Designing a minibinder against a DUF559 domain-containing protein

An arginine projects from the last helix of the target, a DUF559 domain-containing protein from Thermoplasmata, with hydrophobic side chains and glutamates nearby. A three-helix minibinder of 71 residues is modelled against this surface. All structures and binding outcomes here come from computation, not measurement.

Target sequence: MIKMEDFYLILFRNREKKEFKKRTEVEKFLREYLNLGFKEDVDFIVQYPIKGKKGSKYILDFAFPKEKLNIECDGEYWHEKCKNPEEDKERDEFLKSKGWYVLRFRSKEIKENLPEILETIRLKIKELRLI

Starting binder: KKLSALSFLLSDEGELFFKMLIQLHKYIIRKRRKRRRRGSDDDDDDDDEIKRKFESLKREYEREVRERRRR

Predicted starting complex, target first:
């Protein structure tokens, strides 16, 4: 059974949280919330591999395989330092061509708007299941 | 038997649940902004207010769920 107390405790514990310093912090934060409502390895999978072009692989931060929903956590600091926007565009276009819907959230959004992000995810799953 | 966790999340009751979480989160953010202006001396009072706000929203959610289950 889903308990409001579990969501409250995470929101309360993180009410003064500064910006995430590493991508793994963002992923752990969102993963904790998803596990309050969804079941890992049943509803969604973390670090899910999908075969890309020419034998390469894409690793999805979070995947709901039944709905073909991908959720990506973009970190502000490491994104600016290490990431090429063209790679994100190419990846997302490939995934869309394979039927995946991609939701991409910045770390600031995950920190500041987590309940809204969870509602967005919930609504998208509901929509995708109707198709 | 009651709905699975996923079935609950996708239901009207799940929608109410997340709407109340959003309200709670906005309240917490408002308290954080006011604390930064005032300084830190009132931190324990703010935390108690946040807990009371959660309990109030939880009671409101529970009443609404009962009302929707009633015919």
């Amino acid at each position: 059974m889903i308990k409001m107390e579990d969501f409250y405790l995470i929101l309360f514990r993180n009410r003064e949280k500064k910006e995430f310093k590493k991508r793994t912090e963002v992923e752990k934060f969102l993963r904790e919330y998803l596990n309050l409502g969804f079941k890992e390895d049943v509803d969604f999978i973390v670090q899910y591999p999908i075969k890309g072009k020419k034998g390469s692989k894409y690793i999805l931060d979070f995947a709901f395989p039944k709905e073909k929903l991908n959720i990506e956590c973009d970190g502000e600091y490491w994104h600016e330092k290490c990431k090429n926007p063209e790679e994100d565009k190419e990846r997302d276009e490939f995934l869309k061509s394979k039927g995946w819907y991609v939701l991409r959230f910045r770390s600031k959004e995950i920190k500041e708007n987590l309940p809204e992000i969870l509602e967005t995810i919930r609504l998208k799953i509901k929509e995708l299941r109707l198709i | 038997k009651k709905l699975s966790a996923l079935s609950f999340l996708l239901s009207d009751e799940g929608e109410l649940f997340f709407k109340m979480l959003i309200q709670l989160h906005k309240y917490i953010i408002r308290k954080r902004r006011k604390r930064r202006r005032r300084g830190s001396d009132d931190d324990d009072d703010d935390d108690d207010e946040i807990k009371r706000k959660f309990e109030s929203l939880k009671r409101e959610y529970e009443r609404e769920v009962r009302e929707r289950r009633r015919r």

Each trial alters the parent, meaning the best design so far. Substitutions are always in the binder.

Trial 1. Problem: Is the p.Ile28Gln variant predicted to bind worse than the parent? Solution: Yes, it is worse. The parent's Ile28, on helix 2, rests against target Arg15, and the variant cannot be placed reliably. A polar amide may be a poor partner for the arginine's hydrocarbon stem. The parent stays.

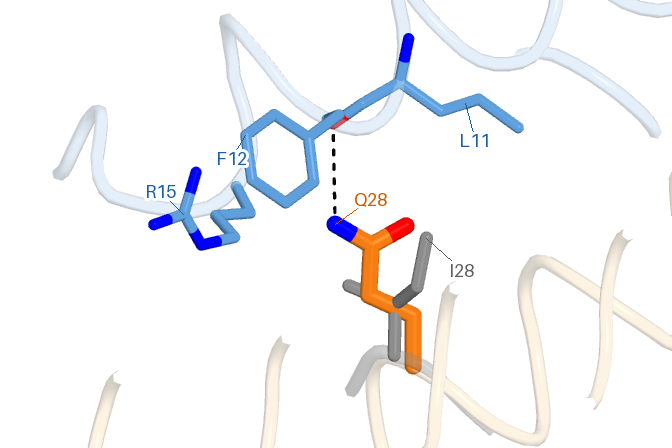
p.Ile28Gln beside target Leu11, Phe12 and Arg15, with the old side chain gray, the new one orange and target residues blue. Here and below, any dashes link polar atoms that lie close in one sampled model; the text follows the consensus of the predictions, so the two can differ.

Trial 2. Problem: Does p.Leu6Met damage the predicted interface? Solution: No, it likely benefits binding. On helix 1, Leu6 contacts target Phe38 and Arg129; methionine keeps both and reaches Asp43. Its longer, flexible chain probably fits this patch better. This variant becomes the parent.

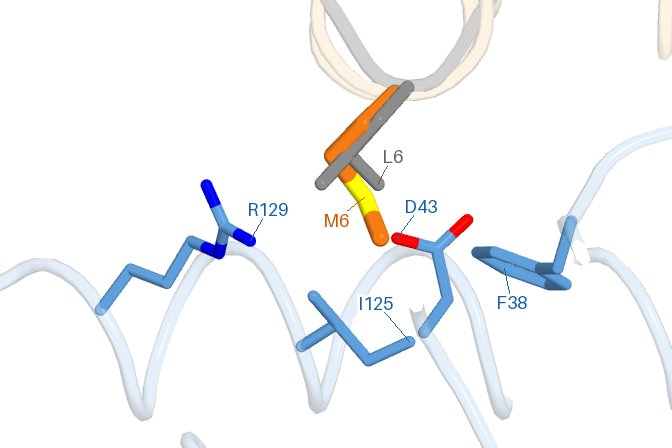
p.Leu6Met with target Phe38, Asp43, Ile125 and Arg129.

Trial 3. Problem: What is p.Phe8Leu + p.Asp47Trp predicted to do to binding? Solution: Likely diminish it. Leu8 keeps target Ile2 and adds Met1, though binder Ala5 and Leu9 lose Ile2. On helix 3, Trp47 still touches target Phe12 but replaces the aspartate's salt bridge to Arg15 with packing. Losing that charge pair may be costly, although neither substitution is tested alone. Both are dropped.

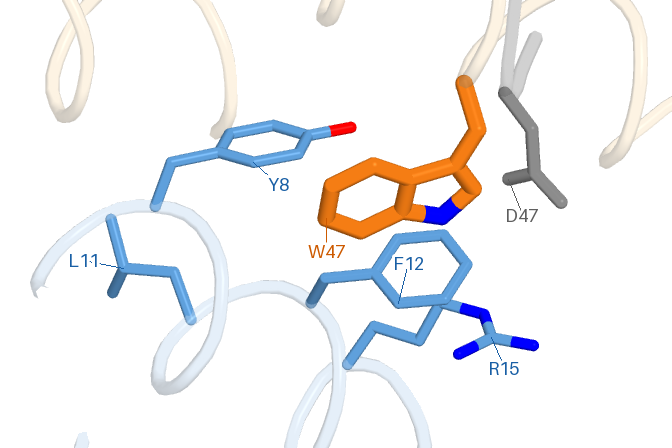
p.Asp47Trp with target Tyr8, Leu11, Phe12 and Arg15.

Trial 4. Problem: Does p.Ser11Gln + p.Tyr61Ile hurt predicted binding? Solution: Yes, badly, and no dependable pose emerges. In the parent, loop residue Ser11 only grazes target Arg122, while Tyr61 on helix 3 lies against Met4. Rings pair well with methionine, so losing the tyrosine is a plausible but unproven cause. The parent stays.

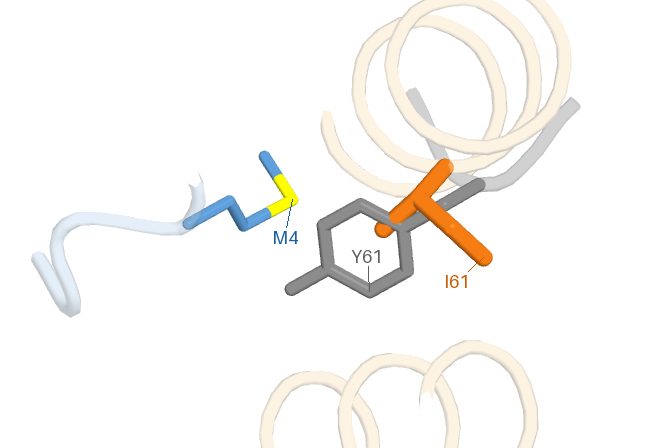
p.Tyr61Ile with target Met4.

Trial 5. Problem: Is it correct that p.Glu15Asp + p.Lys26Asn outperforms the parent in the model? Solution: Incorrect; performance is on par. On helix 2, Glu15 leans on target Arg122, whereas Asp15 forms salt bridges with Arg122 and Lys126. Asn26 gives up the lysine's faint touch on target Glu116, and binder Phe18 loses target Phe7. Gains and losses may cancel. Neither substitution is kept.

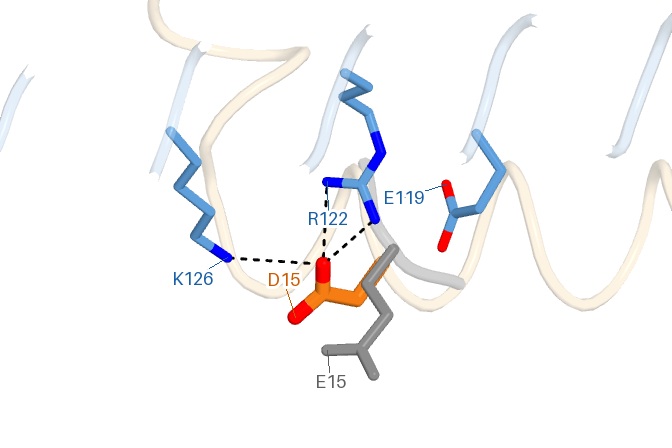
p.Glu15Asp with target Glu119, Arg122 and Lys126.

Trial 6. Problem: Is the p.Lys26Arg variant predicted to bind worse than the parent? Solution: No, it is equivalent. Arginine turns a glancing contact with target Glu116 into a salt bridge. Such a pair at the rim may gain little, since water solvates both charges well. Lys26 stays.

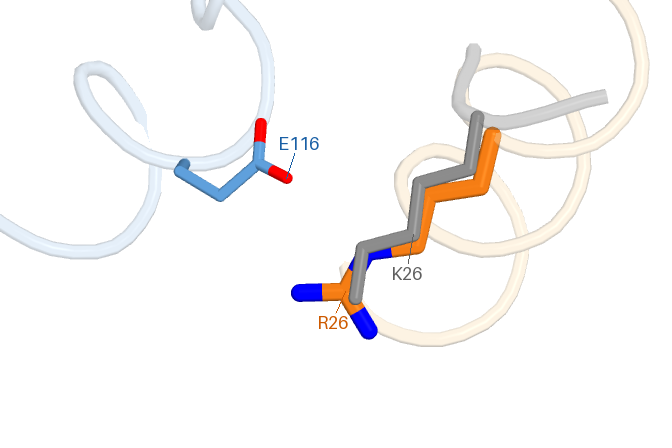
p.Lys26Arg with target Glu116.

Trial 7. Problem: Does p.Phe18Val + p.His25Gln damage the predicted interface? Solution: No, it likely benefits binding greatly. On helix 2, Phe18 contacts target Phe7, Leu118 and Arg122; the smaller valine touches Leu118 and Glu119. Gln25 keeps the histidine's contact with target Pro115 and its hydrogen bond to the Glu112 backbone, but loses Leu11. Binder Ala5, Met6 and Leu9 newly reach target Gly37, Phe64 and Leu118, respectively. Less bulk may let the helices settle better, though the credit cannot be divided. Both substitutions are carried forward.

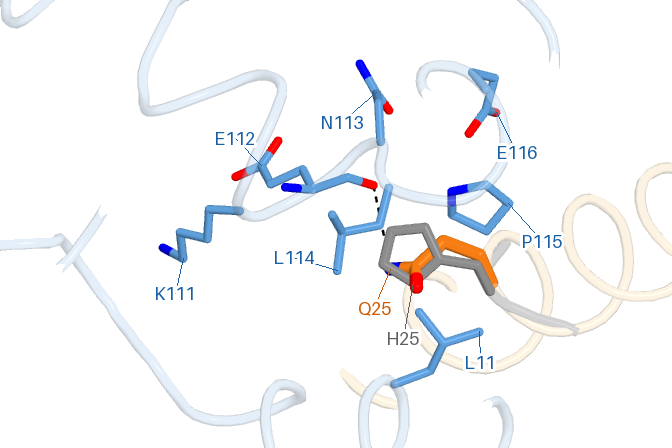
p.His25Gln with target Leu11, Glu112, Asn113 and Pro115.

Trial 8. Problem: What is p.Leu21Met + p.Ile22Val predicted to do to binding? Solution: Likely diminish it. Midway along helix 2, Met21 retains target Phe7 and Pro115 and adds Leu11, while Val22 retains Pro115 and Glu116. These contacts do not explain the decline; side-chain shape may matter here. The parent stays.

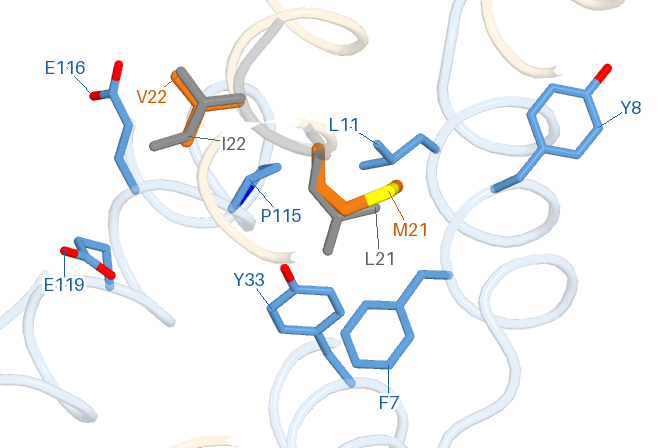
p.Leu21Met + p.Ile22Val with target Phe7, Leu11, Pro115 and Glu116.

Trial 9. Problem: Does p.Ile22Glu + p.Tyr61Val hurt predicted binding? Solution: Yes, severely, leaving the pose uncertain. The parent's Ile22 covers target Pro115 and Glu116, where a glutamate could meet repulsion. Valine also removes the ring that lies against target Met4. Either change could be responsible, and both are discarded.

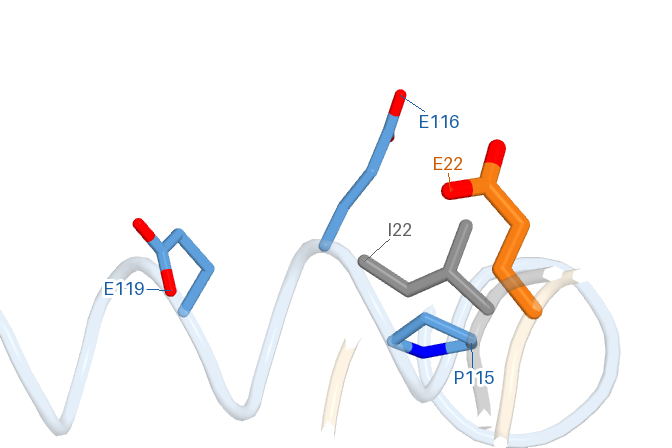
p.Ile22Glu with target Pro115, Glu116 and Glu119.

Trial 10. Problem: Is it correct that p.Ala5Asn + p.Phe17Tyr outperforms the parent in the model? Solution: Incorrect; performance is on par. On helix 1, Asn5 keeps the alanine's contacts with target Ile2 and Gly37 and adds hydrogen bonds to the backbone of Ile2, Leu36 and Gly37. On helix 2, Tyr17 keeps target Met4 and Phe7 but loses Ile2. The new bonds may merely replace bonds to water. The parent stays.

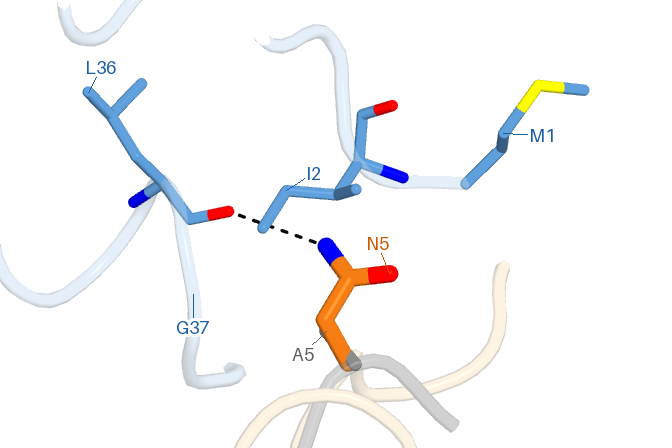
p.Ala5Asn with target Met1, Ile2, Leu36 and Gly37.

Trial 11. Problem: Is the p.Phe54Asp variant predicted to bind worse than the parent? Solution: Yes, far worse, with no reliable placement. Phe54 on helix 3 spans target Met4, Glu5 and Tyr8. Aspartate removes a broad hydrophobic face and would bring negative charge near Glu5; both effects probably contribute. Phe54 stays.

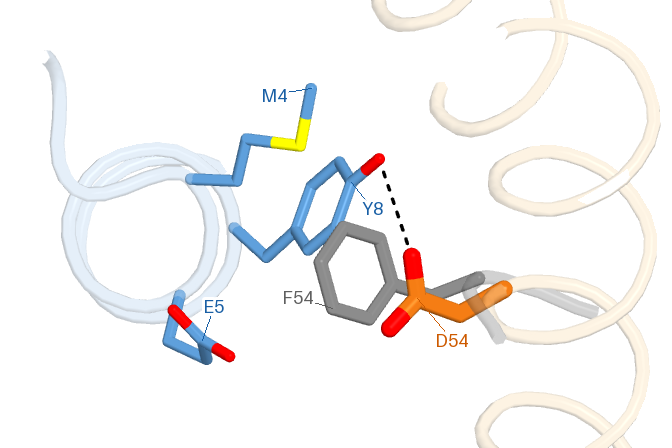
p.Phe54Asp with target Met4, Glu5 and Tyr8.

Trial 12. Problem: Does p.Leu21Tyr + p.Phe54Ile damage the predicted interface? Solution: Yes, binding likely suffers greatly, and the model finds no convincing pose. Tyrosine may crowd the space Leu21 fills by target Phe7 and Pro115. Isoleucine, though hydrophobic, may not cover target Met4 and Tyr8 as Phe54 does. The effects cannot be separated, and neither substitution is kept.

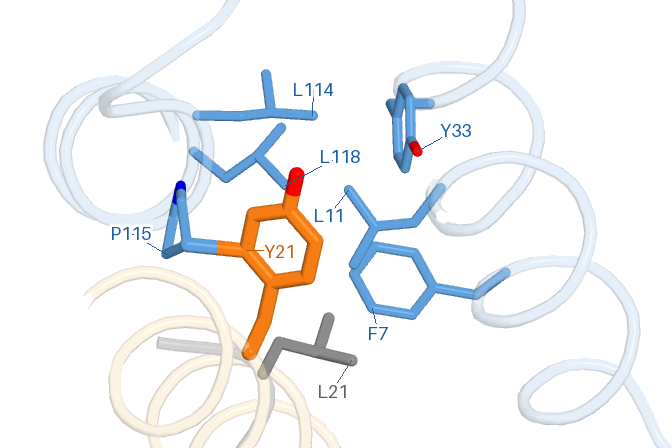
p.Leu21Tyr with target Phe7, Leu11, Tyr33 and Pro115.

Trial 13. Problem: What is p.Glu15Trp predicted to do to binding? Solution: Likely diminish it sharply. Glu15 lies against target Arg122, and the tryptophan variant has no trustworthy pose. Since aspartate is tolerated in trial 5, this spot appears to prefer an acid to a bulky ring. The parent stays.

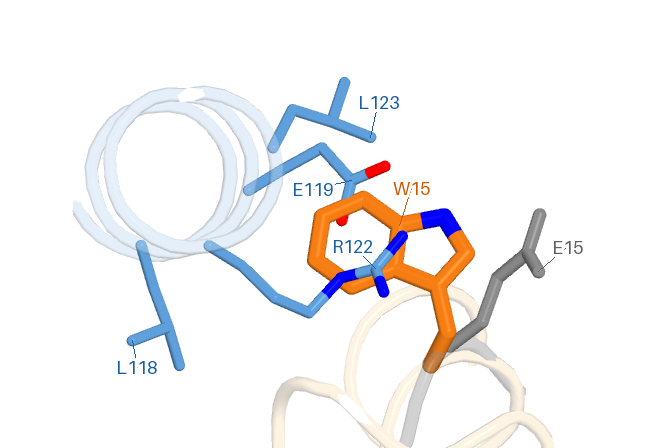
p.Glu15Trp, laid onto the parent's pose, with target Leu118, Glu119, Arg122 and Leu123.

Trial 14. Problem: Does p.Met6Lys + p.Ile50Tyr hurt predicted binding? Solution: Yes, it hurts. Lys6 keeps target Phe38 and forms salt bridges with Asp43 and Glu67, but loses Phe64 and approaches the like-charged Arg129. On helix 3, Tyr50 keeps the isoleucine's contact with target Phe12 and adds Arg15. Charge in a partly aromatic patch may cost more than it earns, though the tyrosine could share the blame. Both are dropped.

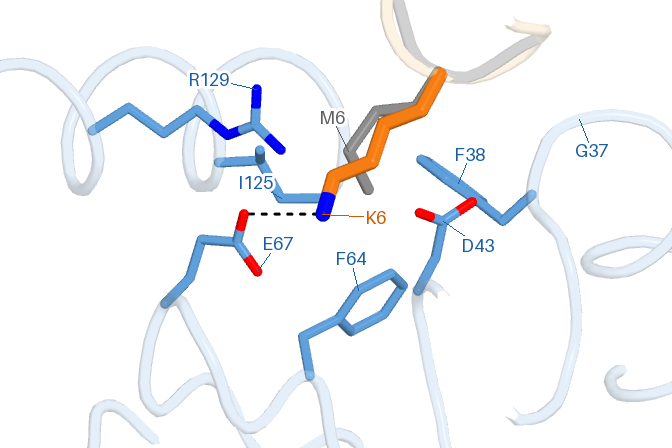
p.Met6Lys with target Phe38, Asp43, Phe64, Glu67 and Arg129.

Trial 15. Problem: Is it correct that p.Lys58Leu + p.Glu62Asn outperforms the parent in the model? Solution: Incorrect; performance is on par. On helix 3, Lys58 contacts target Met4 and forms a salt bridge with Glu5, whereas leucine only brushes Met4. Position 62 has no lasting target contact in either form. The salt bridge appears dispensable, but the parent stays.

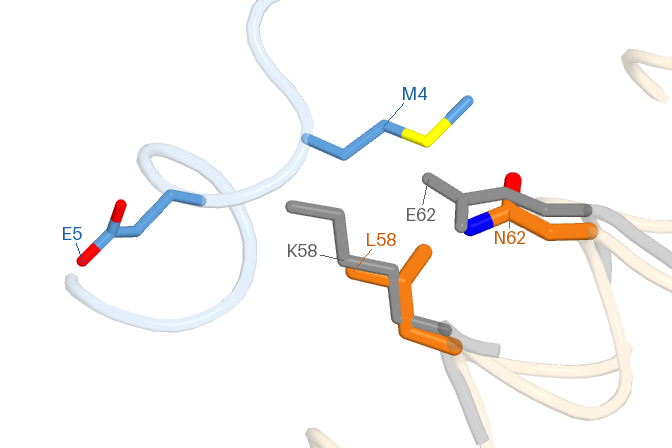
p.Lys58Leu + p.Glu62Asn with target Met4 and Glu5.

Trial 16. Problem: Is the p.Arg32Met + p.Lys58Gln variant predicted to bind worse than the parent? Solution: No, it is better. On helix 2, Arg32 pairs with target Glu112 but sits near the like-charged Lys111; methionine instead lies against Arg15. Gln58 gives up the salt bridge to target Glu5, and binder Gln25 regains target Leu11. Trading charge for packing at position 32 is a plausible cause, though it is not isolated. Both substitutions are kept.

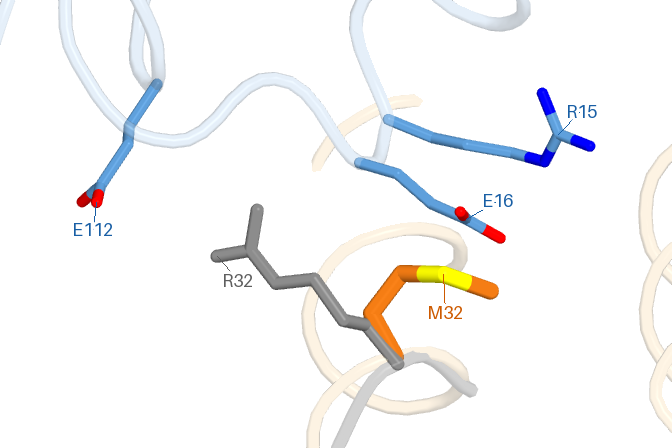
p.Arg32Met with target Arg15, Glu16 and Glu112.

The best design overall carries p.Leu6Met + p.Phe18Val + p.His25Gln + p.Arg32Met + p.Lys58Gln. It has a confidently modelled interface and is predicted to bind far better than the starting binder.

Final binder: KKLSAMSFLLSDEGELFVKMLIQLQKYIIRKMRKRRRRGSDDDDDDDDEIKRKFESLQREYEREVRERRRR

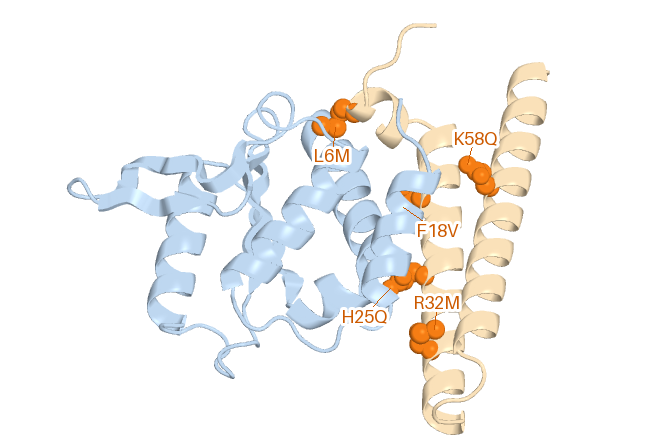
The whole final complex, with the target pale blue, the binder pale orange and side chains that differ from the start as orange spheres.

The predictions favor well-fitted hydrophobic packing from all three binder helices. On helix 1, they favor methionine at position 6 against target Phe38 and Phe64, alongside binder Leu9 and Leu10. On helix 2, they favor a ring at 17 and leucine at 21 against target Phe7, isoleucine at 22 over Pro115, and nonpolar chains at 28 and probably 32 along Arg15. Compact Val18 and hydrogen-bonding Gln25 are favored as a pair. On helix 3, the preference is for Phe54 against target Met4 and Tyr8, and probably Tyr61 against Met4.

Acids appear to suit binder position 15, near target Arg122, and position 47, near Arg15, but extra salt bridges elsewhere bring no clear predicted gain. The predictions argue against glutamine at 28, aspartate at 54 and tryptophan at 15. With less certainty, because these changes come in pairs, they also disfavor charge at 6 or 22, a ring at 21, and branched aliphatic replacements for the rings at 54 and 61.